# A helical minibinder for ribosomal protein bS6

Our target is bS6, a protein of the small ribosomal subunit, from Verrucomicrobiota: MKKYTATFILDTRSYQDPVENLIERLKGVMESVGCKIENVENMGQRAFARTTDKKFPAGIYVRIKFEGPASANSQIKEKLRLDKTVNRVLVLAD

Our starting design is a minibinder of 89 residues: SPEEARRLHSAWQKLMERLTELIEAVNEGRGDLEEIKRATRELGRAMIALVRRAEELAKGGDPVIISILPEMKEILEVQQRLKRIVMAQ

A model of the two together, with the target as the first chain:
């Protein structure tokens, strides 16, 4: 088990629930592959609420600190591969 | 100008792709370490330059750049963490 920080870039343009529900779903995915969540930081919402200009997309950034097996990075990516609300996930060891 | 903001956003997206590739290489222990160090420093310099340019456009009132600048700074912070990890090896 090793400590990591995941930075999620979320595309919430078509997501109508509170962003907190999306974050809880992401935590659930991470827990399903053996991660222990230590800290969640919502970095804030950006531009999408006031514009439909797809040329300059902005997202919601969420940073999740966790402890997990070395395989967690690839498993998280695989489980979220088809999730259109997750634009990118960057997992970096602490 | 709208054209400059578009070019900046496009360049930023390419740097984010490069960052993703470097993070994966570091996480998996792949590639030549000295080339990884060089690429990480070069990426950091490029990202800093783009953030500085974005800050100037934001001072000029460009609404698109103002909206994405905080995201750019958070991604630069990720790159700086990667740099610390890489340089410690």
């Amino acid at each position: 088990m090793k400590k990591y920080t995941a930075t999620f870039i979320l595309d919430t343009r078509s997501y109508q629930d509170p962003v907190e529900n999306l974050i809880e779903r992401l935590k659930g995915v991470m827990e399903s592959v053996g991660c222990k969540i230590e800290n969640v930081e919502n970095m804030g919402q950006r531009a999408f609420a006031r514009t439909t200009d797809k040329k300059f997309p902005a997202g919601i950034y969420v940073r999740i600190k966790f402890e997990g097996p070395a395989s967690a990075n690839s498993q998280i990516k695989e489980k979220l591969r088809l999730d259109k609300t997750v634009n990118r996930v960057l997992v970096l060891a602490d | 100008s709208p054209e400059e903001a578009r070019r900046l956003h496009s360049a930023w997206q390419k740097l984010m792709e490069r960052l993703t590739e470097l993070i994966e290489a570091v996480n998996e222990g792949r590639g030549d370490l000295e080339e990884i160090k060089r690429a990480t420093r070069e990426l950091g310099r490029a990202m800093i330059a783009l953030v500085r340019r974005a800050e100037e456009l934001a001072k000029g009132g460009d609404p698109v750049i103002i909206s994405i600048l905080p995201e750019m700074k958070e991604i630069l912070e990720v790159q700086q963490r990667l740099k610390r990890i890489v340089m410690a090896q």

Let's look at the site. The target's strands present a hydrophobic surface that includes Ile9, Tyr61, Leu90 and Leu92, with Met43 and Phe56 nearby. Around it lie the target's charged Arg63, Lys77, Arg88 and Asp94. The binder lays its first and third helices across this surface.

All the structures and binding changes here are computed predictions, not experimental observations. We compare each mutant with the working design, meaning the best design so far, from which it is made.

## Around the target's Arg88

We begin with A5L and Q13R, both in helix 1, and this mutant is predicted to bind worse. Beforehand, binder Ala5 grazes target Phe56 and binder Gln13 hydrogen-bonds to target Arg88. Afterwards, the binder cannot be placed reliably. One arginine may be repelling another, but we cannot separate the substitutions, and we keep neither.

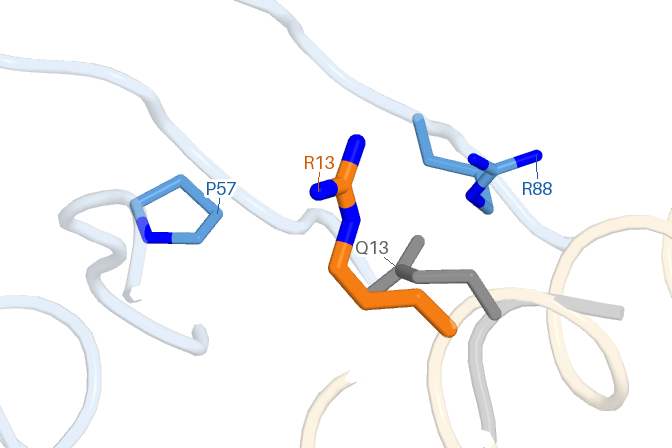
Q13R near target Pro57 and Arg88, with the old side chain in gray, the new one in orange and target residues in blue. These views use one predicted model apiece and draw its polar contacts as dashes; the text follows the consensus of the predictions, so the two can differ.

One helical turn along, E17D comes out ahead in the prediction. Binder Glu17 hardly meets target Arg88, whereas aspartate forms a salt bridge with it. The shorter side chain seems to position the same charge better, enough to outweigh lost packing against target Thr7, Arg46 and Pro57. This becomes our working design.

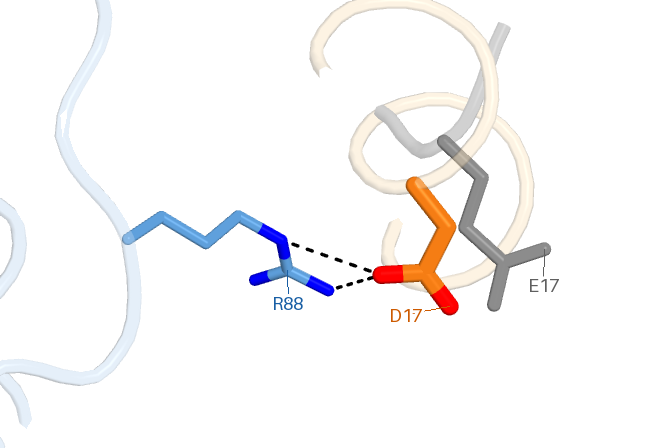
E17D beside target Arg88.

## Along the binder's third helix

R81K is predicted to boost binding. Binder Arg81 sits close to the like charge of target Arg63. Lysine instead rests against target Leu92 and makes a salt bridge with target Asp94, so the positive charge apparently finds a more suitable neighbor. Although binder Val78 loses its contact with that leucine, we carry R81K forward.

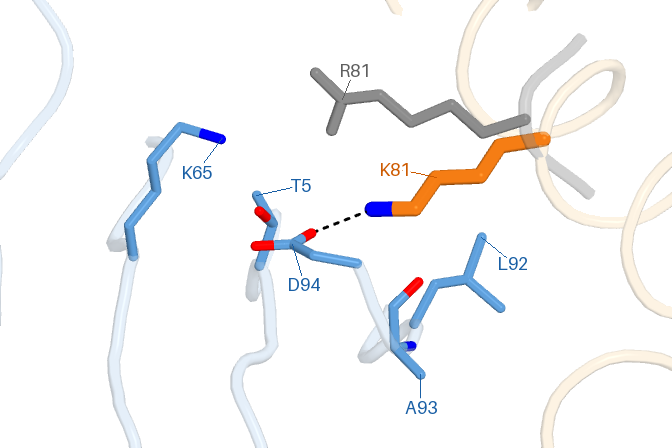
R81K with target Thr5, Lys65, Leu92 and Asp94.

With S67R, predicted binding is about the same. Binder Ser67 has a backbone hydrogen bond with target Arg50, and arginine bonds to target Thr51 instead. Contacts also appear elsewhere, with target Arg46 and Thr7, yet they bring no clear benefit. Serine stays.

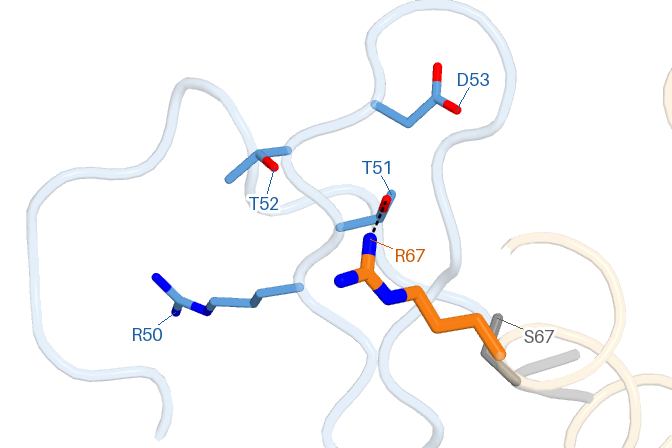
S67R beside the target loop from Arg50 to Asp53.

Now take I23V and E71Y together: the mutant is predicted to bind better. In helix 1, valine keeps the isoleucine's contacts with target Leu90 and Leu92, and binder Leu19 now reaches Leu90 too. In helix 3, Glu71 lies against target Tyr61, while the new tyrosine also reaches target Met43 and Gly44. An aromatic ring plausibly covers this patch better than a carboxylate, though the credit belongs to the pair. Both enter the working design.

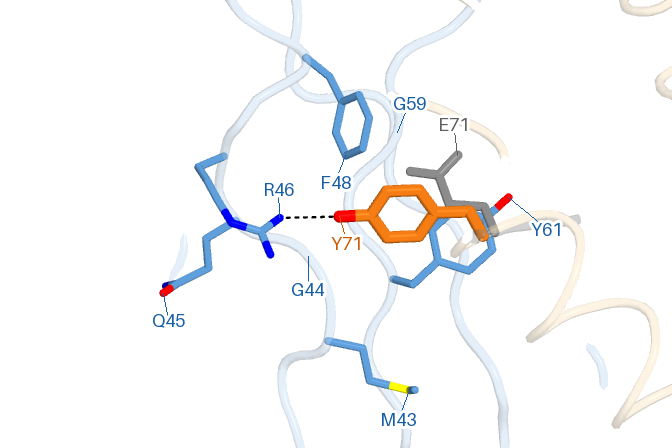
E71Y among target residues including Met43, Gly44 and Tyr61.

## The target strand from Arg88 to Leu92

L82V, in helix 3, comes out far behind in the prediction. Both side chains touch target Leu92, but with valine in place, binder Ile85 loses its own contact with that residue. A shorter, beta-branched side chain may upset how this end of the helix sits. We keep leucine.

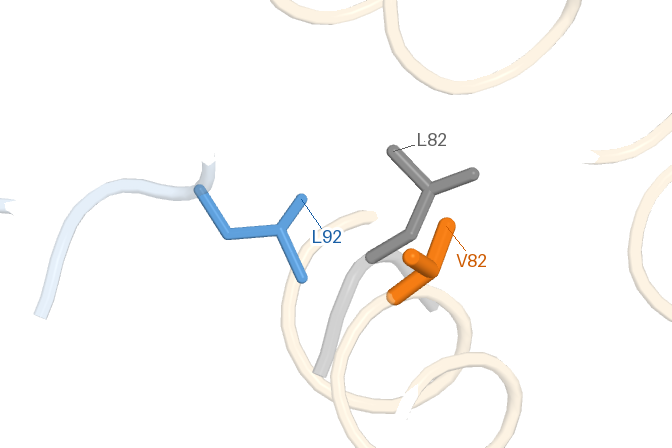
L82V against target Leu92.

Combining L19V with K81G is predicted to diminish binding sharply. Binder Leu19 rests on target Leu90, which valine only brushes. Glycine at binder position 81 gives up the salt bridge to target Asp94 and most of the contact with target Leu92, and it may loosen the helix. Binder Val23 also slips off target Leu90. Either substitution could be responsible, and both are dropped.

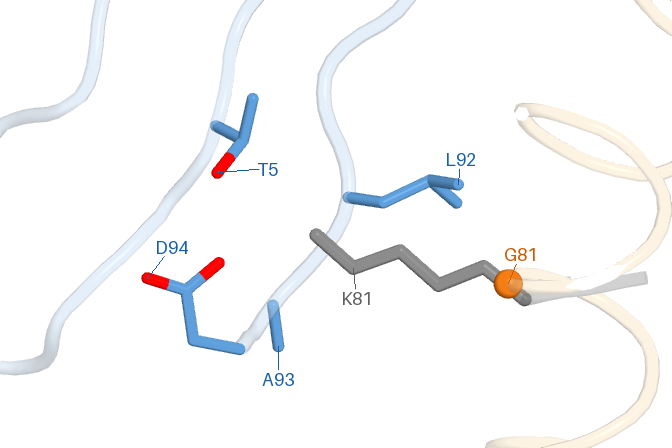
K81G with target Thr5, Leu92, Ala93 and Asp94.

Back in helix 1, D17P is predicted to bind worse. Proline cannot replace the aspartate's salt bridge to target Arg88, and binder Gln13 loses its hydrogen bonding to that arginine as well. Proline may also distort the helix. New hydrogen bonds from binder Thr20 and Tyr71 apparently fail to compensate, so aspartate remains.

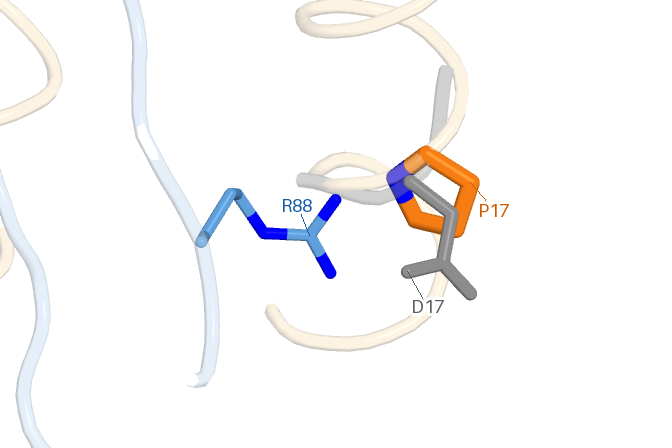
D17P next to target Arg88.

What about its neighbor, with M16R? The prediction puts this mutant far behind. Binder Met16 lies along target Arg88, and with arginine there we get no trustworthy arrangement of the complex. A reasonable inference is that a positive charge is unwelcome so close to Arg88. Methionine stays.

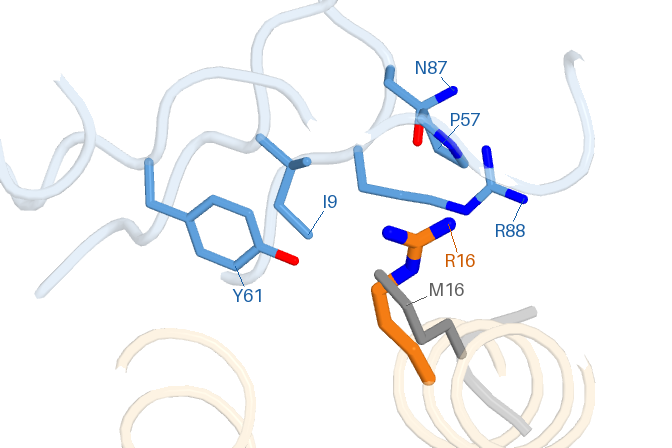
M16R among target residues including Ile9, Tyr61 and Arg88.

## The rim at Phe56 and Lys77, and the sheet between

V64L, in helix 3, leaves predicted binding essentially unchanged. Valine only skims target Phe56, while leucine settles against it. Extra contact with this loop residue seems to be worth little, and we do not adopt it.

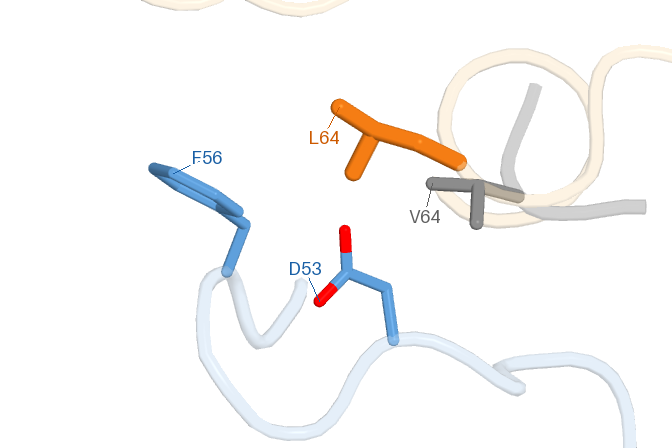
V64L near target Asp53 and Phe56.

In helix 1, E24Q comes out about level in the prediction. Binder Glu24 leans on target Lys77 and forms a salt bridge with it. Glutamine keeps the packing and offers a hydrogen bond, which may be a fair exchange. The working design retains glutamate.

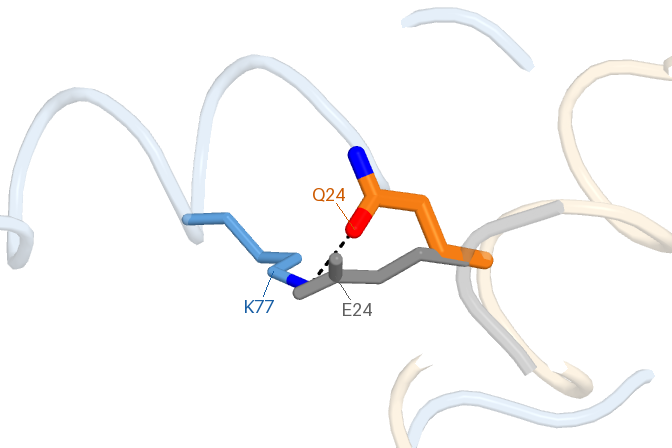
E24Q beside target Lys77.

The mutant with M16L and V64A is predicted to bind about as well as the working design. Leucine preserves the methionine's contact with target Arg88 and adds target Ile9, while alanine loses the valine's faint touch on target Phe56. Both changes could be neutral, or they could cancel. Neither goes forward.

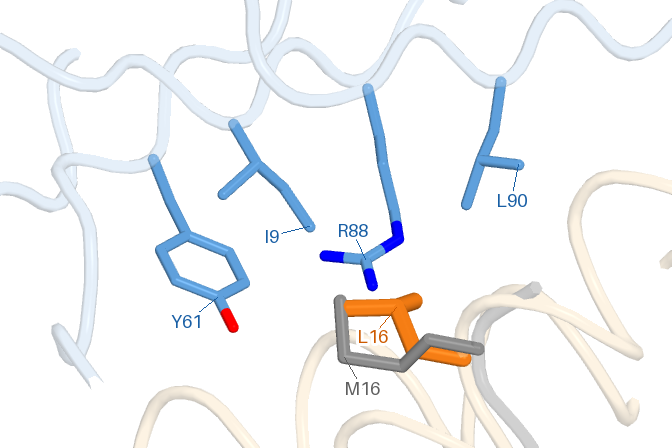
M16L with target Ile9, Tyr61, Arg88 and Leu90.

Pair H9V with K81M, and the design is predicted to bind far worse. In helix 1, valine meets target Phe56 as histidine does. In helix 3, methionine keeps the contact with target Leu92 and adds target Thr5, but it cannot make the lysine's salt bridge to target Asp94. That missing charge is a natural suspect, although H9V may contribute. We discard both.

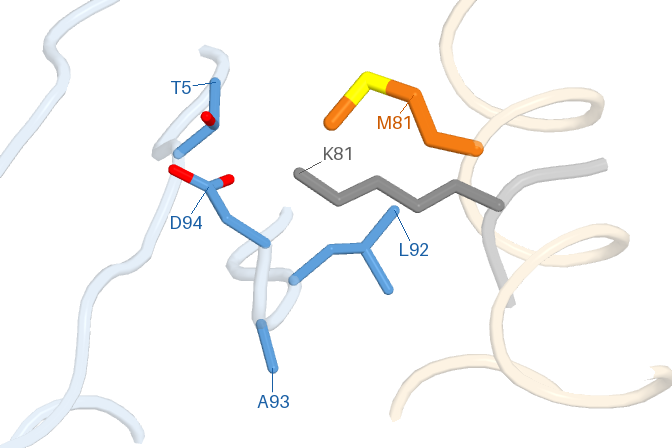
K81M with target Thr5, Leu92, Ala93 and Asp94.

L82I is predicted to diminish binding greatly. Isoleucine touches target Leu92 just as leucine does, so the contacts do not explain the result. Recall, though, that valine also fares badly here. Both replacements branch close to the backbone, which may suit this helical position poorly. Leucine remains.

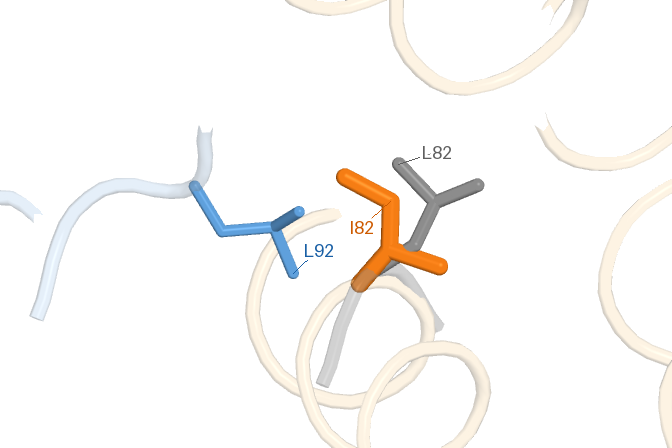
L82I against target Leu92.

## The Met43 and Asn73 sides of the target

E74I, in helix 3, comes out ahead in the prediction. Binder Glu74 touches target Met43 and forms a salt bridge with target Arg63, while isoleucine keeps only the methionine contact. Why would giving up a salt bridge help? Perhaps a hydrophobic side chain suits the methionine better and avoids the cost of partly burying a charge. Ile74 joins the working design.

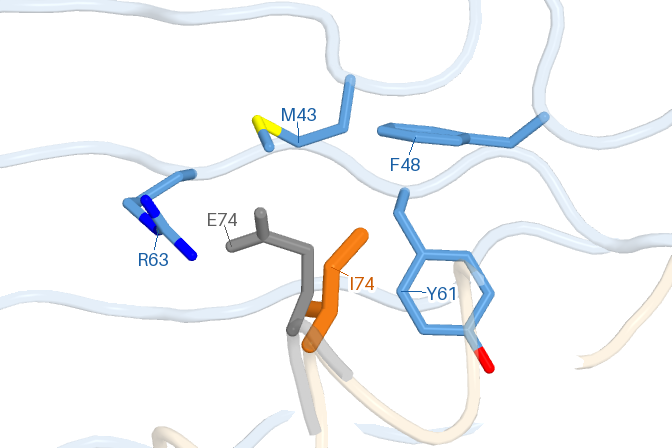
E74I among target Met43, Phe48, Tyr61 and Arg63.

E24D makes little difference to predicted binding. Aspartate retains both the packing and the salt bridge with target Lys77. Together with the glutamine result, this suggests that binder position 24 accepts a range of polar side chains. We stay with glutamate.

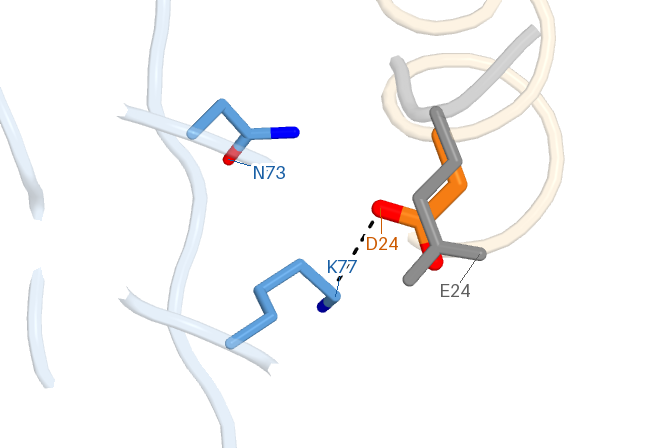
E24D near target Asn73 and Lys77.

A turn further along helix 1, N27R is predicted to bind worse. Binder Asn27 hydrogen-bonds to the backbone of target Val91, whereas arginine lies against target Asn73. The short amide probably fits that backbone in a way the long side chain cannot, and we keep it.

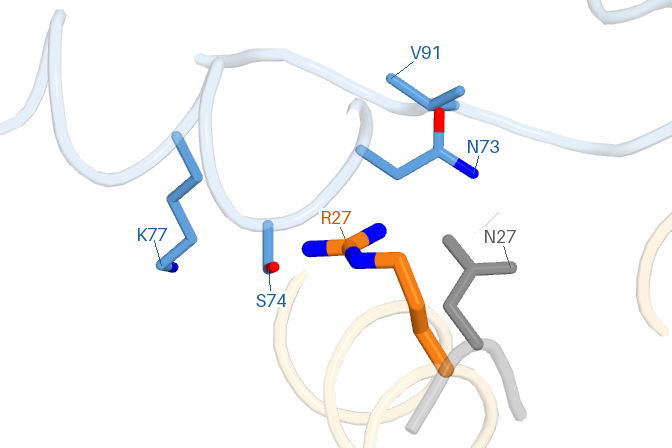
N27R with target Asn73, Ser74, Lys77 and Val91.

Together, Y71V and V78W come out far behind in the prediction. In the working design's third helix, Tyr71 rests on target Tyr61 and Val78 on target Leu90. The mutant yields no dependable placement on the target. Removing one ring may cost packing, and adding a larger one may crowd the interface, but we cannot tell which matters. Neither is retained.

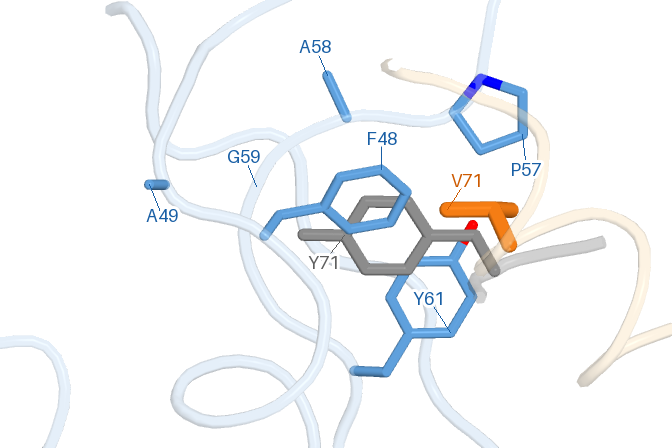
Y71V among target residues including Phe48, Gly59 and Tyr61.

With M16L and S67E, predicted binding holds roughly steady. Leucine again adds target Ile9 to the contact with target Arg88. Binder Ser67 just grazes target Phe48, and glutamate finds no consistent partner. Since both mutants containing M16L come out level, leucine looks tolerated there, with no sign of an advantage. The working design is unchanged.

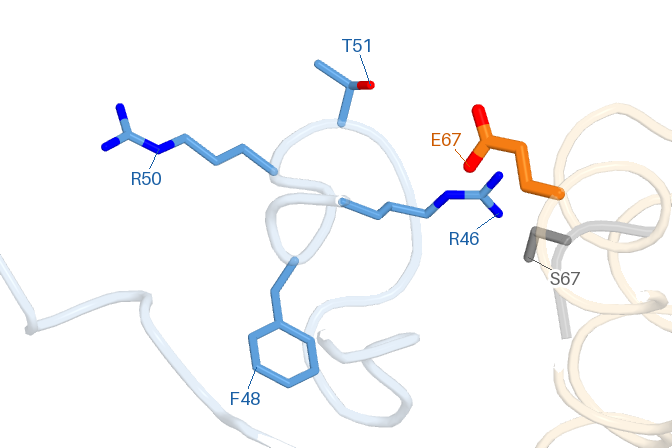
S67E near target Arg46, Phe48, Arg50 and Thr51.

## The whole interface

The best design overall carries E17D, I23V, E71Y, E74I and R81K, and it is predicted to bind far better than the start, with a confidently modelled interface.

Here is its sequence: SPEEARRLHSAWQKLMDRLTELVEAVNEGRGDLEEIKRATRELGRAMIALVRRAEELAKGGDPVIISILPYMKIILEVQQKLKRIVMAQ

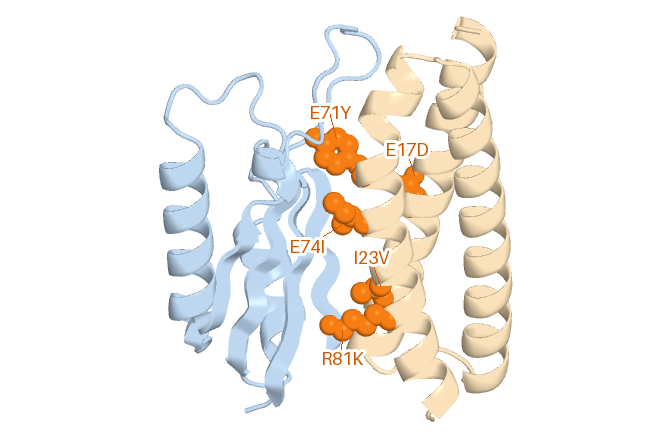
The final complex, with the target in pale blue, the binder in pale orange and side chains that differ from the start as orange spheres.

So what does this target want? The predictions favor a hydrophobic center. Binder Leu19, Val23, Val78, Leu82 and Ile85 cover target Leu90 and Leu92, with leucine strongly preferred over valine or isoleucine at position 82. Alongside, binder Tyr71 and Ile75 meet target Tyr61, and isoleucine is favored over glutamate at binder position 74, facing target Met43.

Around that center, they favor well-placed polar groups on the binder: aspartate at 17 for target Arg88, lysine at 81 for target Asp94, and asparagine at 27 for the backbone of target Val91. Binder positions 24, 64 and 67 appear forgiving of the substitutions tried.

They argue against arginine at binder positions 16 and 27, and against proline at 17. More tentatively, because these substitutions come in pairs, they also discourage arginine at 13, an uncharged residue at 81, and shrinking position 71 while enlarging 78.